Client: The target is a bacterial DUF5615 domain-containing protein: MRIILDNCTPAPLRRHLVGHEVTLAAQRGWAALSNGDLIKVAESEFDLLITCDRNLRYQQNLTGRTIAILELGVQQWPDLKPLAPMVAQAVDTISPGQYLIILERE

My starting nanobody, numbered sequentially, is: QVQLVESGGGSVQAGGSLRLSCAASGKTSLIYEVGWFRQAPGKEREGVAALRWSSGKTYYADSVKGRFTVSLDNAKNTVYLQMNSLKPEDTALYYCAAIALIRLYTGDDNDMDYWGQGTQVTVSA

Backbone model:
Amino acid sequence: MRIILDNCTPAPLRRHLVGHEVTLAAQRGWAALSNGDLIKVAESEFDLLITCDRNLRYQQNLTGRTIAILELGVQQWPDLKPLAPMVAQAVDTISPGQYLIILERE
Amino acid sequence: QVQLVESGGGSVQAGGSLRLSCAASGKTSLIYEVGWFRQAPGKEREGVAALRWSSGKTYYADSVKGRFTVSLDNAKNTVYLQMNSLKPEDTALYYCAAIALIRLYTGDDNDMDYWGQGTQVTVSA
């Protein structure tokens, strides 16, 4: 899949997404875009947005969009690293237009 | 990806006890929380008790505090609801339900990801 990581998503995650084309939002000059603007520019070029923004689902009308969204419950690499196998599994199973959430483990 | 099967329902007199079981199977490592719900005829489904899978932290509705206890047997992937001092008002169809660590967002954050089929509890006066 063509995957874009938003600016808050730790870049080391991409090393765990083997077999996918991973782009950082900063590499496209998109690091400062609002959630709505990021989705709008990404949806024609990318299959999946990975984000740490917990408010995206409340701020945007996602009905009818084909870009998939994976929301992460943690923002820091040390907290995300143990979840990387679960993230990879979610990426491999996510379908167009789905919104998946990976919760923070207590 | 997770299957839940309730058991242990039945009939009992007021003041009696029952223990419900919720056996989880499938990808049980993905379970974040298991909750018990009940629905009496003509009433809305209501939350009764819940348990966080990894921490063991528990939550209870005010109507059952001190009477009901939720617990987990990790070896059996089974959540129990011990119901003591039962009242006729506890008569309902009891469901277990689970929230997964990987959740499909459907526009409503209040729903559980997996549901059991339910087990009937009847408390006679």
């Amino acid at each position: 899949m063509r995957i874009i990581l938003d600016n808050c998503t730790p870049a080391p995650l991409r090393r765990h997404l083997v077999g996918h084309e991973v782009t950082l939002a900063a590499q496209r000059g998109w690091a400062a875009l609002s959630n709505g603007d990021l989705i709008k520019v990404a949806e024609s070029e990318f299959d999946l947005l990975i984000t740490c923004d917990r408010n995206l689902r409340y701020q945007q009308n996602l009905t009818g969009r084909t870009i998939a969204i994976l929301e992460l419950g943690v923002q820091q690499w040390p907290d995300l690293k143990p979840l990387a196998p679960m993230v990879a599994q979610a990426v491999d199973t996510i379908s167009p237009g789905q919104y998946l959430i990976i919760l923070e483990r207590e | 990806q997770v299957q839940l099967v309730e058991s242990g329902g039945g009939s009992v007199q007021a003041g009696g006890s029952l223990r419900l079981s919720c056996a989880a199977s499938g990808k049980t490592s993905l379970i974040y929380e298991v909750g018990w719900f009940r629905q009496a005829p003509g009433k809305e489904r209501e939350g009764v008790a819940a348990l966080r899978w990894s921490s063991g932290k528990t939550y209870y509705a005010d109507s059952v505090k001190g009477r009901f206890t939720v617990s987990l047997d990790n070896a059996k992937n089974t959540v129990y609801l011990q119901m003591n001092s039962l009242k006729p008002e506890d008569t309902a169809l009891y469901y277990c339900a689970a929230i997964a660590l990987i959740r499909l967002y459907t526009g409503d954050d209040n729903d559980m990801d997996y549901w059991g089929q339910g087990t009937q509890v009847t408390v006679s006066a």

Consultant: Every structure and binding effect here is computed rather than measured.

Client: Is it true that L30G with L104I would leave binding unaffected?

Consultant: No, predicted binding drops, and the mutant has no reliable pose. In the baseline, binder Leu30 grazes target Met86, while binder Leu104 rests against target Gln98 and Leu100. Glycine removes a side chain and isoleucine branches nearer the backbone; either could disturb the fit.

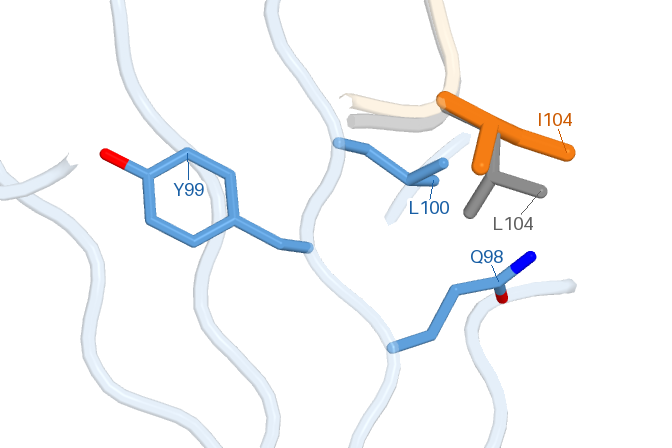
L104I near target Gln98, Tyr99 and Leu100, with the old side chain gray, the new one orange and target residues blue. Each close-up shows one of several predicted models, with close polar atoms joined by dashes; only those that persist from model to model count as bonds in the text.

Client: Would L30I with Y32F be a step backward?

Consultant: Yes, modelled binding worsens. In CDR1, Tyr32 lies against target Leu103. Phenylalanine keeps the ring and isoleucine stays hydrophobic, yet the placement becomes uncertain. The contacts don't explain why.

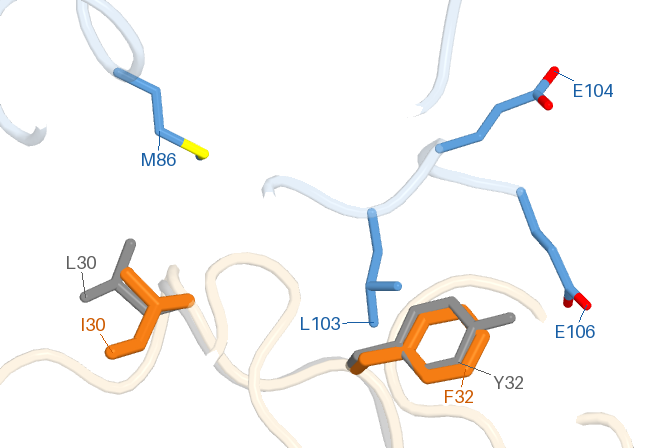
Y32F and L30I, overlaid on the earlier pose, near target Met86 and Leu103.

Client: How does I102L with D109I change affinity?

Consultant: It probably lowers it, as no convincing complex is predicted. Binder Ile102 nestles against target Met86 and Leu100, where shape may matter. Binder Asp109 has no steady partner, so the cost of removing its charge is unclear.

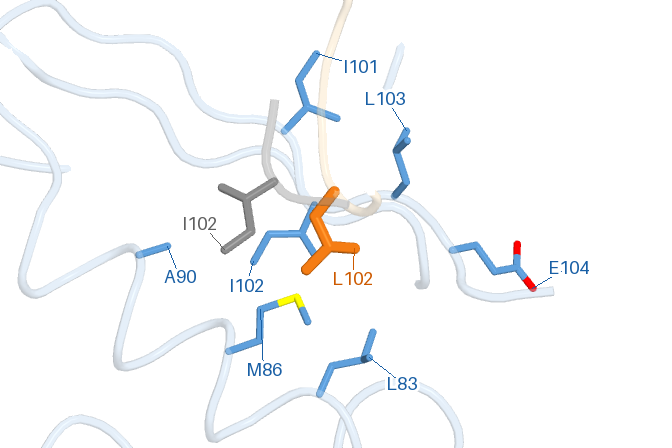
I102L, overlaid on the earlier pose, near target Met86 and Ala90.

Client: Would A100G with R103S bind better or worse than the baseline?

Consultant: Worse, by prediction, with no settled pose. Binder Ala100 only brushes target Leu103. Binder Arg103 leans on that leucine and pairs backbones with target Ile101. Serine could keep the pairing, but lacks arginine's long hydrocarbon stem.

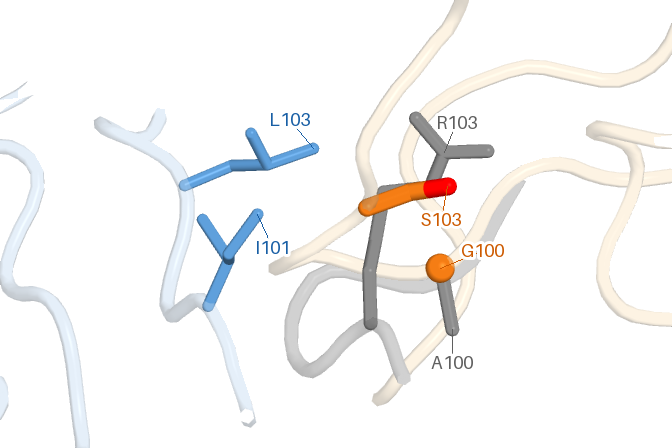
R103S and A100G, overlaid on the earlier pose, near target Ile101 and Leu103.

Client: Can I order L101P with Y105L without worrying about losing binding?

Consultant: No, binding is expected to drop, and the docking is uncertain. Binder Leu101 and Tyr105 hydrogen-bond through their backbones to target Leu103 and Tyr99, respectively. Proline lacks the amide hydrogen for such pairing, and leucine gives up the ring lying against target Arg57, Tyr99 and Ile101.

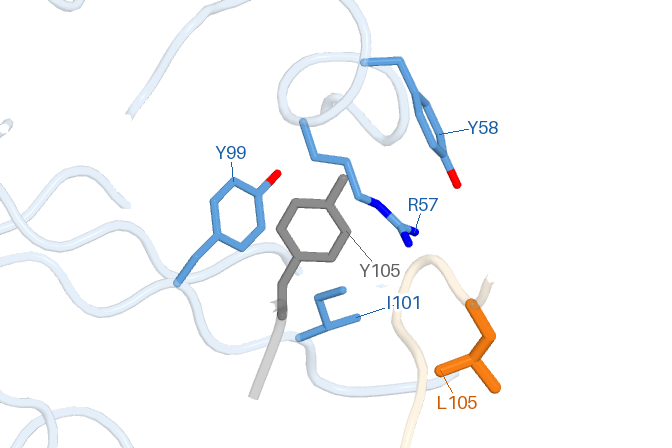
Y105L, overlaid on the earlier pose, near target Arg57, Tyr99 and Ile101.

Client: Is it true that Y32M with Y105D would leave binding unaffected?

Consultant: No, computed binding falls, without a dependable pose. Both binder rings go, one from target Leu103 and one from the patch around target Tyr99. Flexible methionine and short, charged aspartate plausibly cover those surfaces poorly.

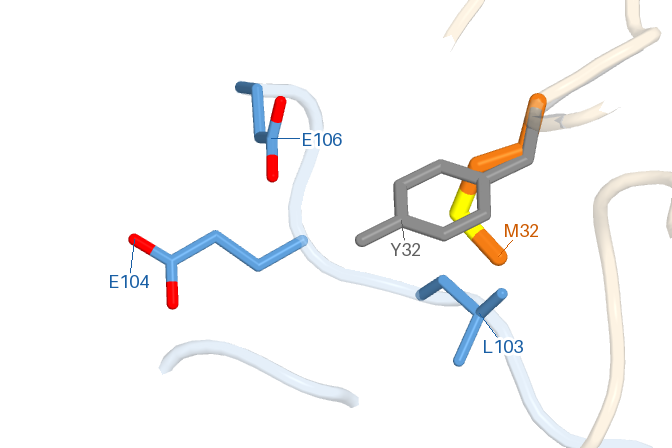
Y32M, overlaid on the earlier pose, near target Leu103 and Glu104.

Client: Would Y32R with R103V be a step backward?

Consultant: Yes, predicted binding worsens and the mutant cannot be placed reliably. Both original side chains touch target Leu103. Putting a charge on one side and a shorter residue on the other may leave it poorly covered.

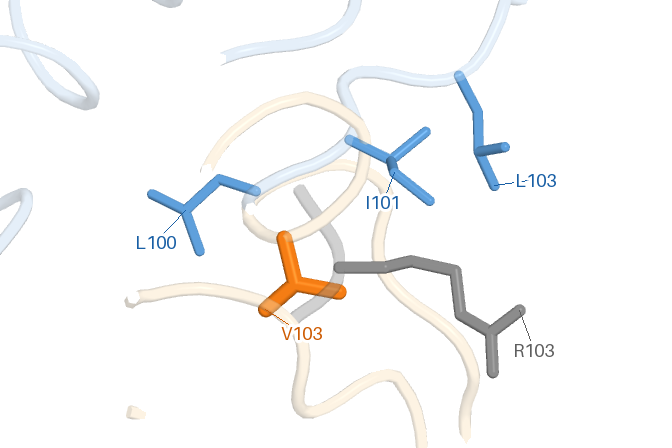
R103V, overlaid on the earlier pose, near target Ile101 and Leu103.

Client: How does I102V with R103T change affinity?

Consultant: It probably lowers it; the modelled pose is doubtful. Both replacements suit an extended backbone, but they shorten the side chains reaching target Met86, Leu100 and Leu103, which may loosen the packing.

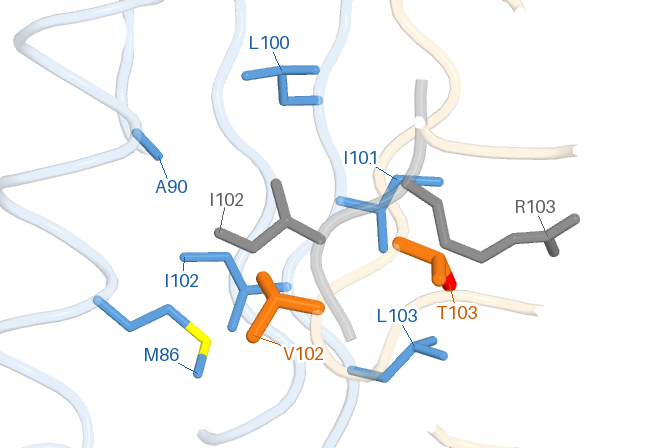
I102V and R103T, overlaid on the earlier pose, near target Met86, Leu100 and Leu103.

Client: Would S54F with Y105R bind better or worse than the baseline?

Consultant: Worse, in the prediction, with no clear binding arrangement. Binder Ser54 skims target Arg105 and Glu106, a charged setting for phenylalanine. Replacing binder Tyr105 trades its ring for a positive charge that target Arg57 could repel.

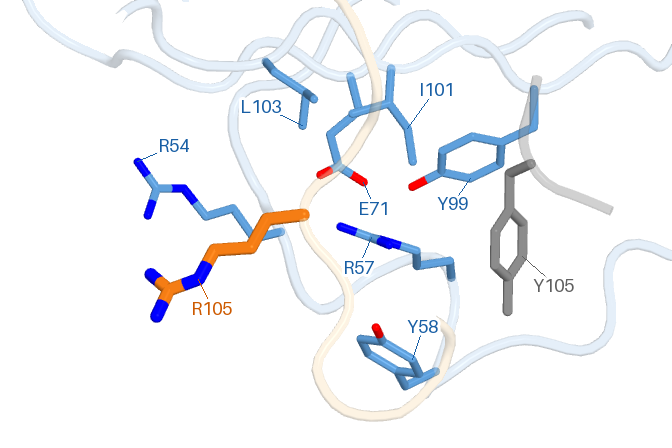
Y105R, overlaid on the earlier pose, near target Arg57, Tyr99 and Ile101.

Client: Can I order I102L alone without worrying about losing binding?

Consultant: No, predicted binding drops, and this replacement alone is enough to unsettle the pose. Leucine matches isoleucine in size, so the fit against target Met86 and Leu100 may depend on branching, or on isoleucine's preference for an extended backbone.

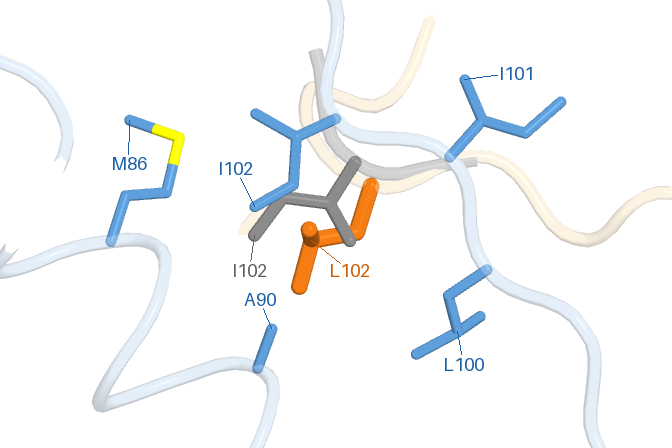
I102L near target Met86, Ala90 and Leu100.

Client: Is it true that R103F with L104M would leave binding unaffected?

Consultant: No, binding is expected to fall, and no trustworthy pose emerges. A rigid ring replaces the flexible stem on target Leu103, and an unbranched chain replaces the leucine on target Gln98 and Leu100. Hydrophobicity alone seems insufficient here.

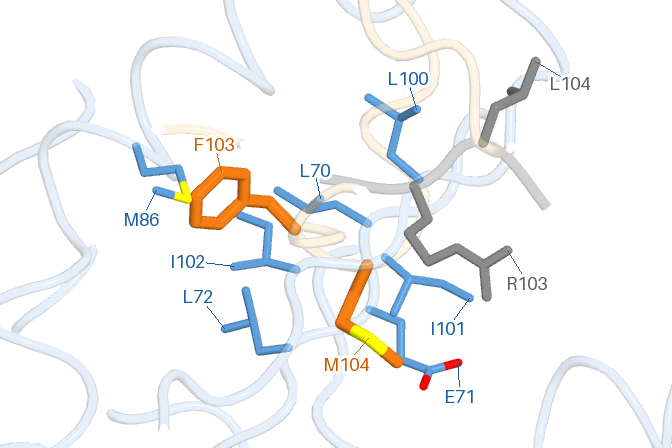
L104M and R103F, overlaid on the earlier pose, near target Leu100 and Ile101.

Client: Would A100G alone be a step backward?

Consultant: No, it is a predicted step forward and becomes the baseline. Like alanine, glycine only brushes target Leu103, and binder Ser55 loses its hydrogen bond to target Glu106, so contacts don't explain the gain. Perhaps CDR3 settles more easily. This also points to R103S as the liability in the earlier pairing.

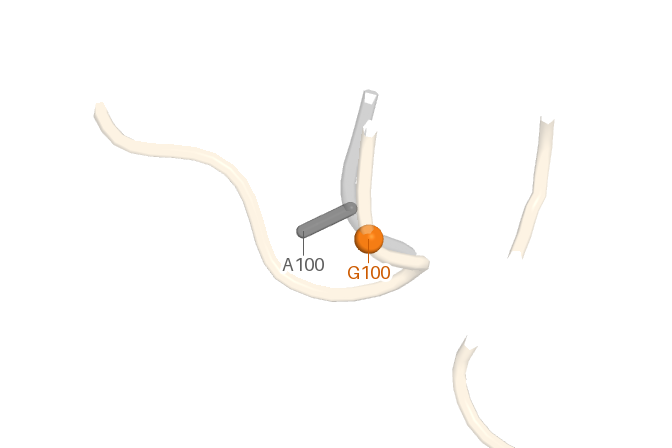
A100G, with no target residue close enough to be drawn.

Client: How does R103D with L104F change affinity?

Consultant: It probably lowers it sharply, and the model finds no credible pose. Aspartate puts a short, charged group where arginine's stem meets target Leu103, while phenylalanine may crowd target Gln98 and Leu100.

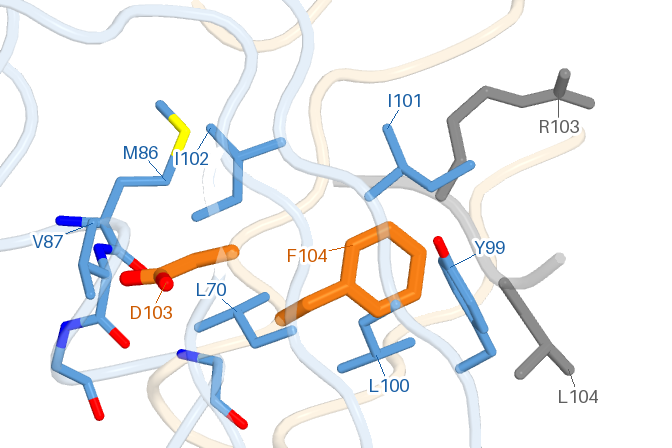
L104F and R103D, overlaid on the earlier pose, near target Leu100 and Ile101.

Client: Would S54D with K57R bind better or worse than the baseline?

Consultant: Better, by prediction, and both replacements carry forward. In CDR2, Ser54 and Lys57 hardly reach the target's tail. Now binder Asp54 forms a salt bridge with target Arg105, and binder Arg57 with target Glu106. Matching charges plausibly helps, though their shares cannot be separated.

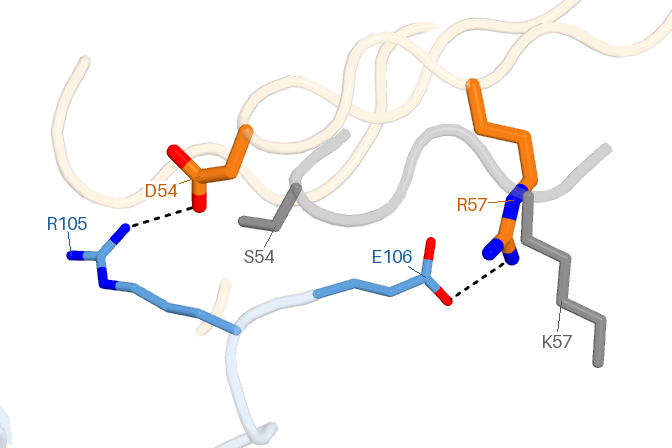
S54D and K57R near target Arg105 and Glu106.

Client: Can I order R52I with Y59N without worrying about losing binding?

Consultant: Yes, computed binding improves, making this the baseline. Binder Ile52 still presses against target Glu106 but gives up arginine's salt bridge. Binder Asn59 loses tyrosine's faint touch on that glutamate, and binder Ile102 leaves target Leu100. These losses don't explain the gain, though binder Arg57 may make the old bridge dispensable.

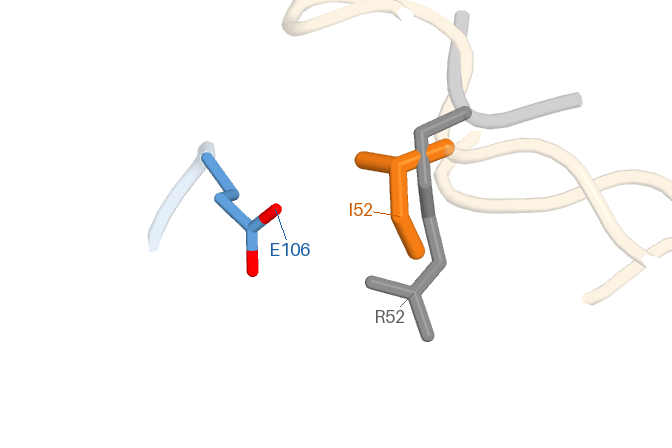
R52I near target Glu106.

Client: Is it true that Y32W with L101Q would leave binding unaffected?

Consultant: No, predicted binding drops steeply despite added hydrogen bonds. Binder Trp32 keeps target Leu103, reaches Arg105 and bonds to the Glu104 backbone. Binder Gln101 keeps leucine's contacts and adds bonds to target Arg105 and the Leu103 backbone. However, binder Ser29 loses its bond to target Arg105, and binder Arg103 comes off target Leu103. Burying a polar amide beside target Met86 may also be costly.

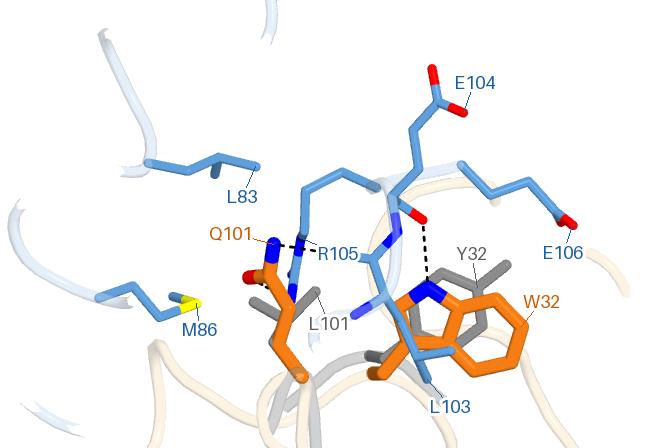
L101Q and Y32W near target Met86, Leu103, Glu104 and Arg105.

Client: Would R57I with L101Q be a step backward?

Consultant: Yes, modelled binding worsens greatly. Binder Ile57 cannot keep the salt bridge to target Glu106, and binder Ser55 lets go of that residue too. Binder Gln101 retains target Met86 and the backbone pairing but stops packing against Leu103 and Arg105. Binder Tyr32 gains target Glu106 and binder Ile102 regains Leu100, apparently too little compensation. L101Q features in both these steep drops, but is never tested alone.

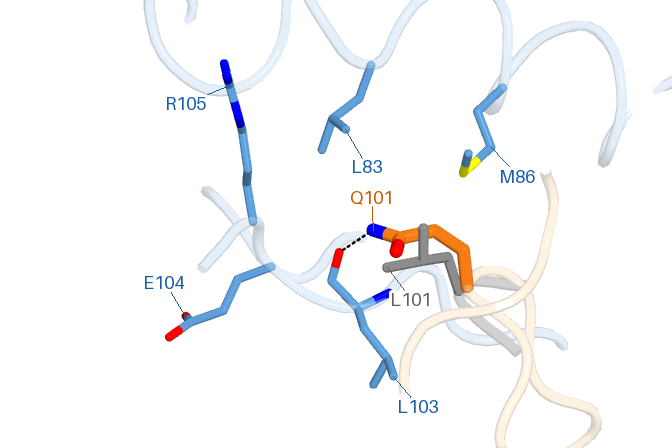
L101Q near target Met86, Leu103 and Arg105.

Client: Which design comes out best, and what does this target want?

Consultant: The best carries R52I, S54D, K57R, Y59N and A100G. It is predicted to bind far better than the start, with moderate confidence in its interface: QVQLVESGGGSVQAGGSLRLSCAASGKTSLIYEVGWFRQAPGKEREGVAALIWDSGRTNYADSVKGRFTVSLDNAKNTVYLQMNSLKPEDTALYYCAAIGLIRLYTGDDNDMDYWGQGTQVTVSA

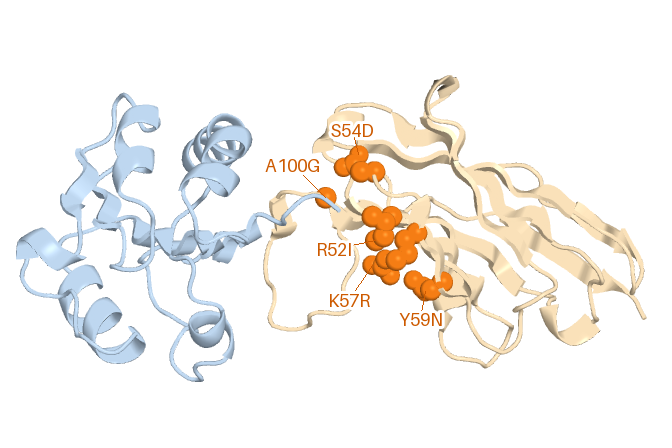
The final complex, target pale blue and binder pale orange, with changed side chains as orange spheres.

The predictions favor a CDR3 that pairs its backbone with target Tyr99, Ile101 and Leu103, with glycine at binder position 100. Its side chains supply close packing: hydrophobic Leu101 on target Met86, Leu103 and Arg105; branched Ile102 on target Met86, Gln89 and Ala90; long Arg103, alongside CDR1's Tyr32, on target Leu103; Leu104 on target Gln98 and Leu100; and aromatic Tyr105 on target Arg57, Tyr99 and Ile101. Acidic binder Asp109 adds bonds to target Arg57 and Tyr58.

At the target's tail, they favor complementary charges: binder Asp54 for Arg105 and binder Arg57 for Glu106, with binder Ser55 hydrogen-bonding to that glutamate and Ile52 packing against it.

They argue against replacing binder residues 101 to 105 or Tyr32, although only I102L is isolated among those changes. Above all, avoid assuming that a similar side chain will fit, or that extra hydrogen bonds will repay lost hydrophobic packing.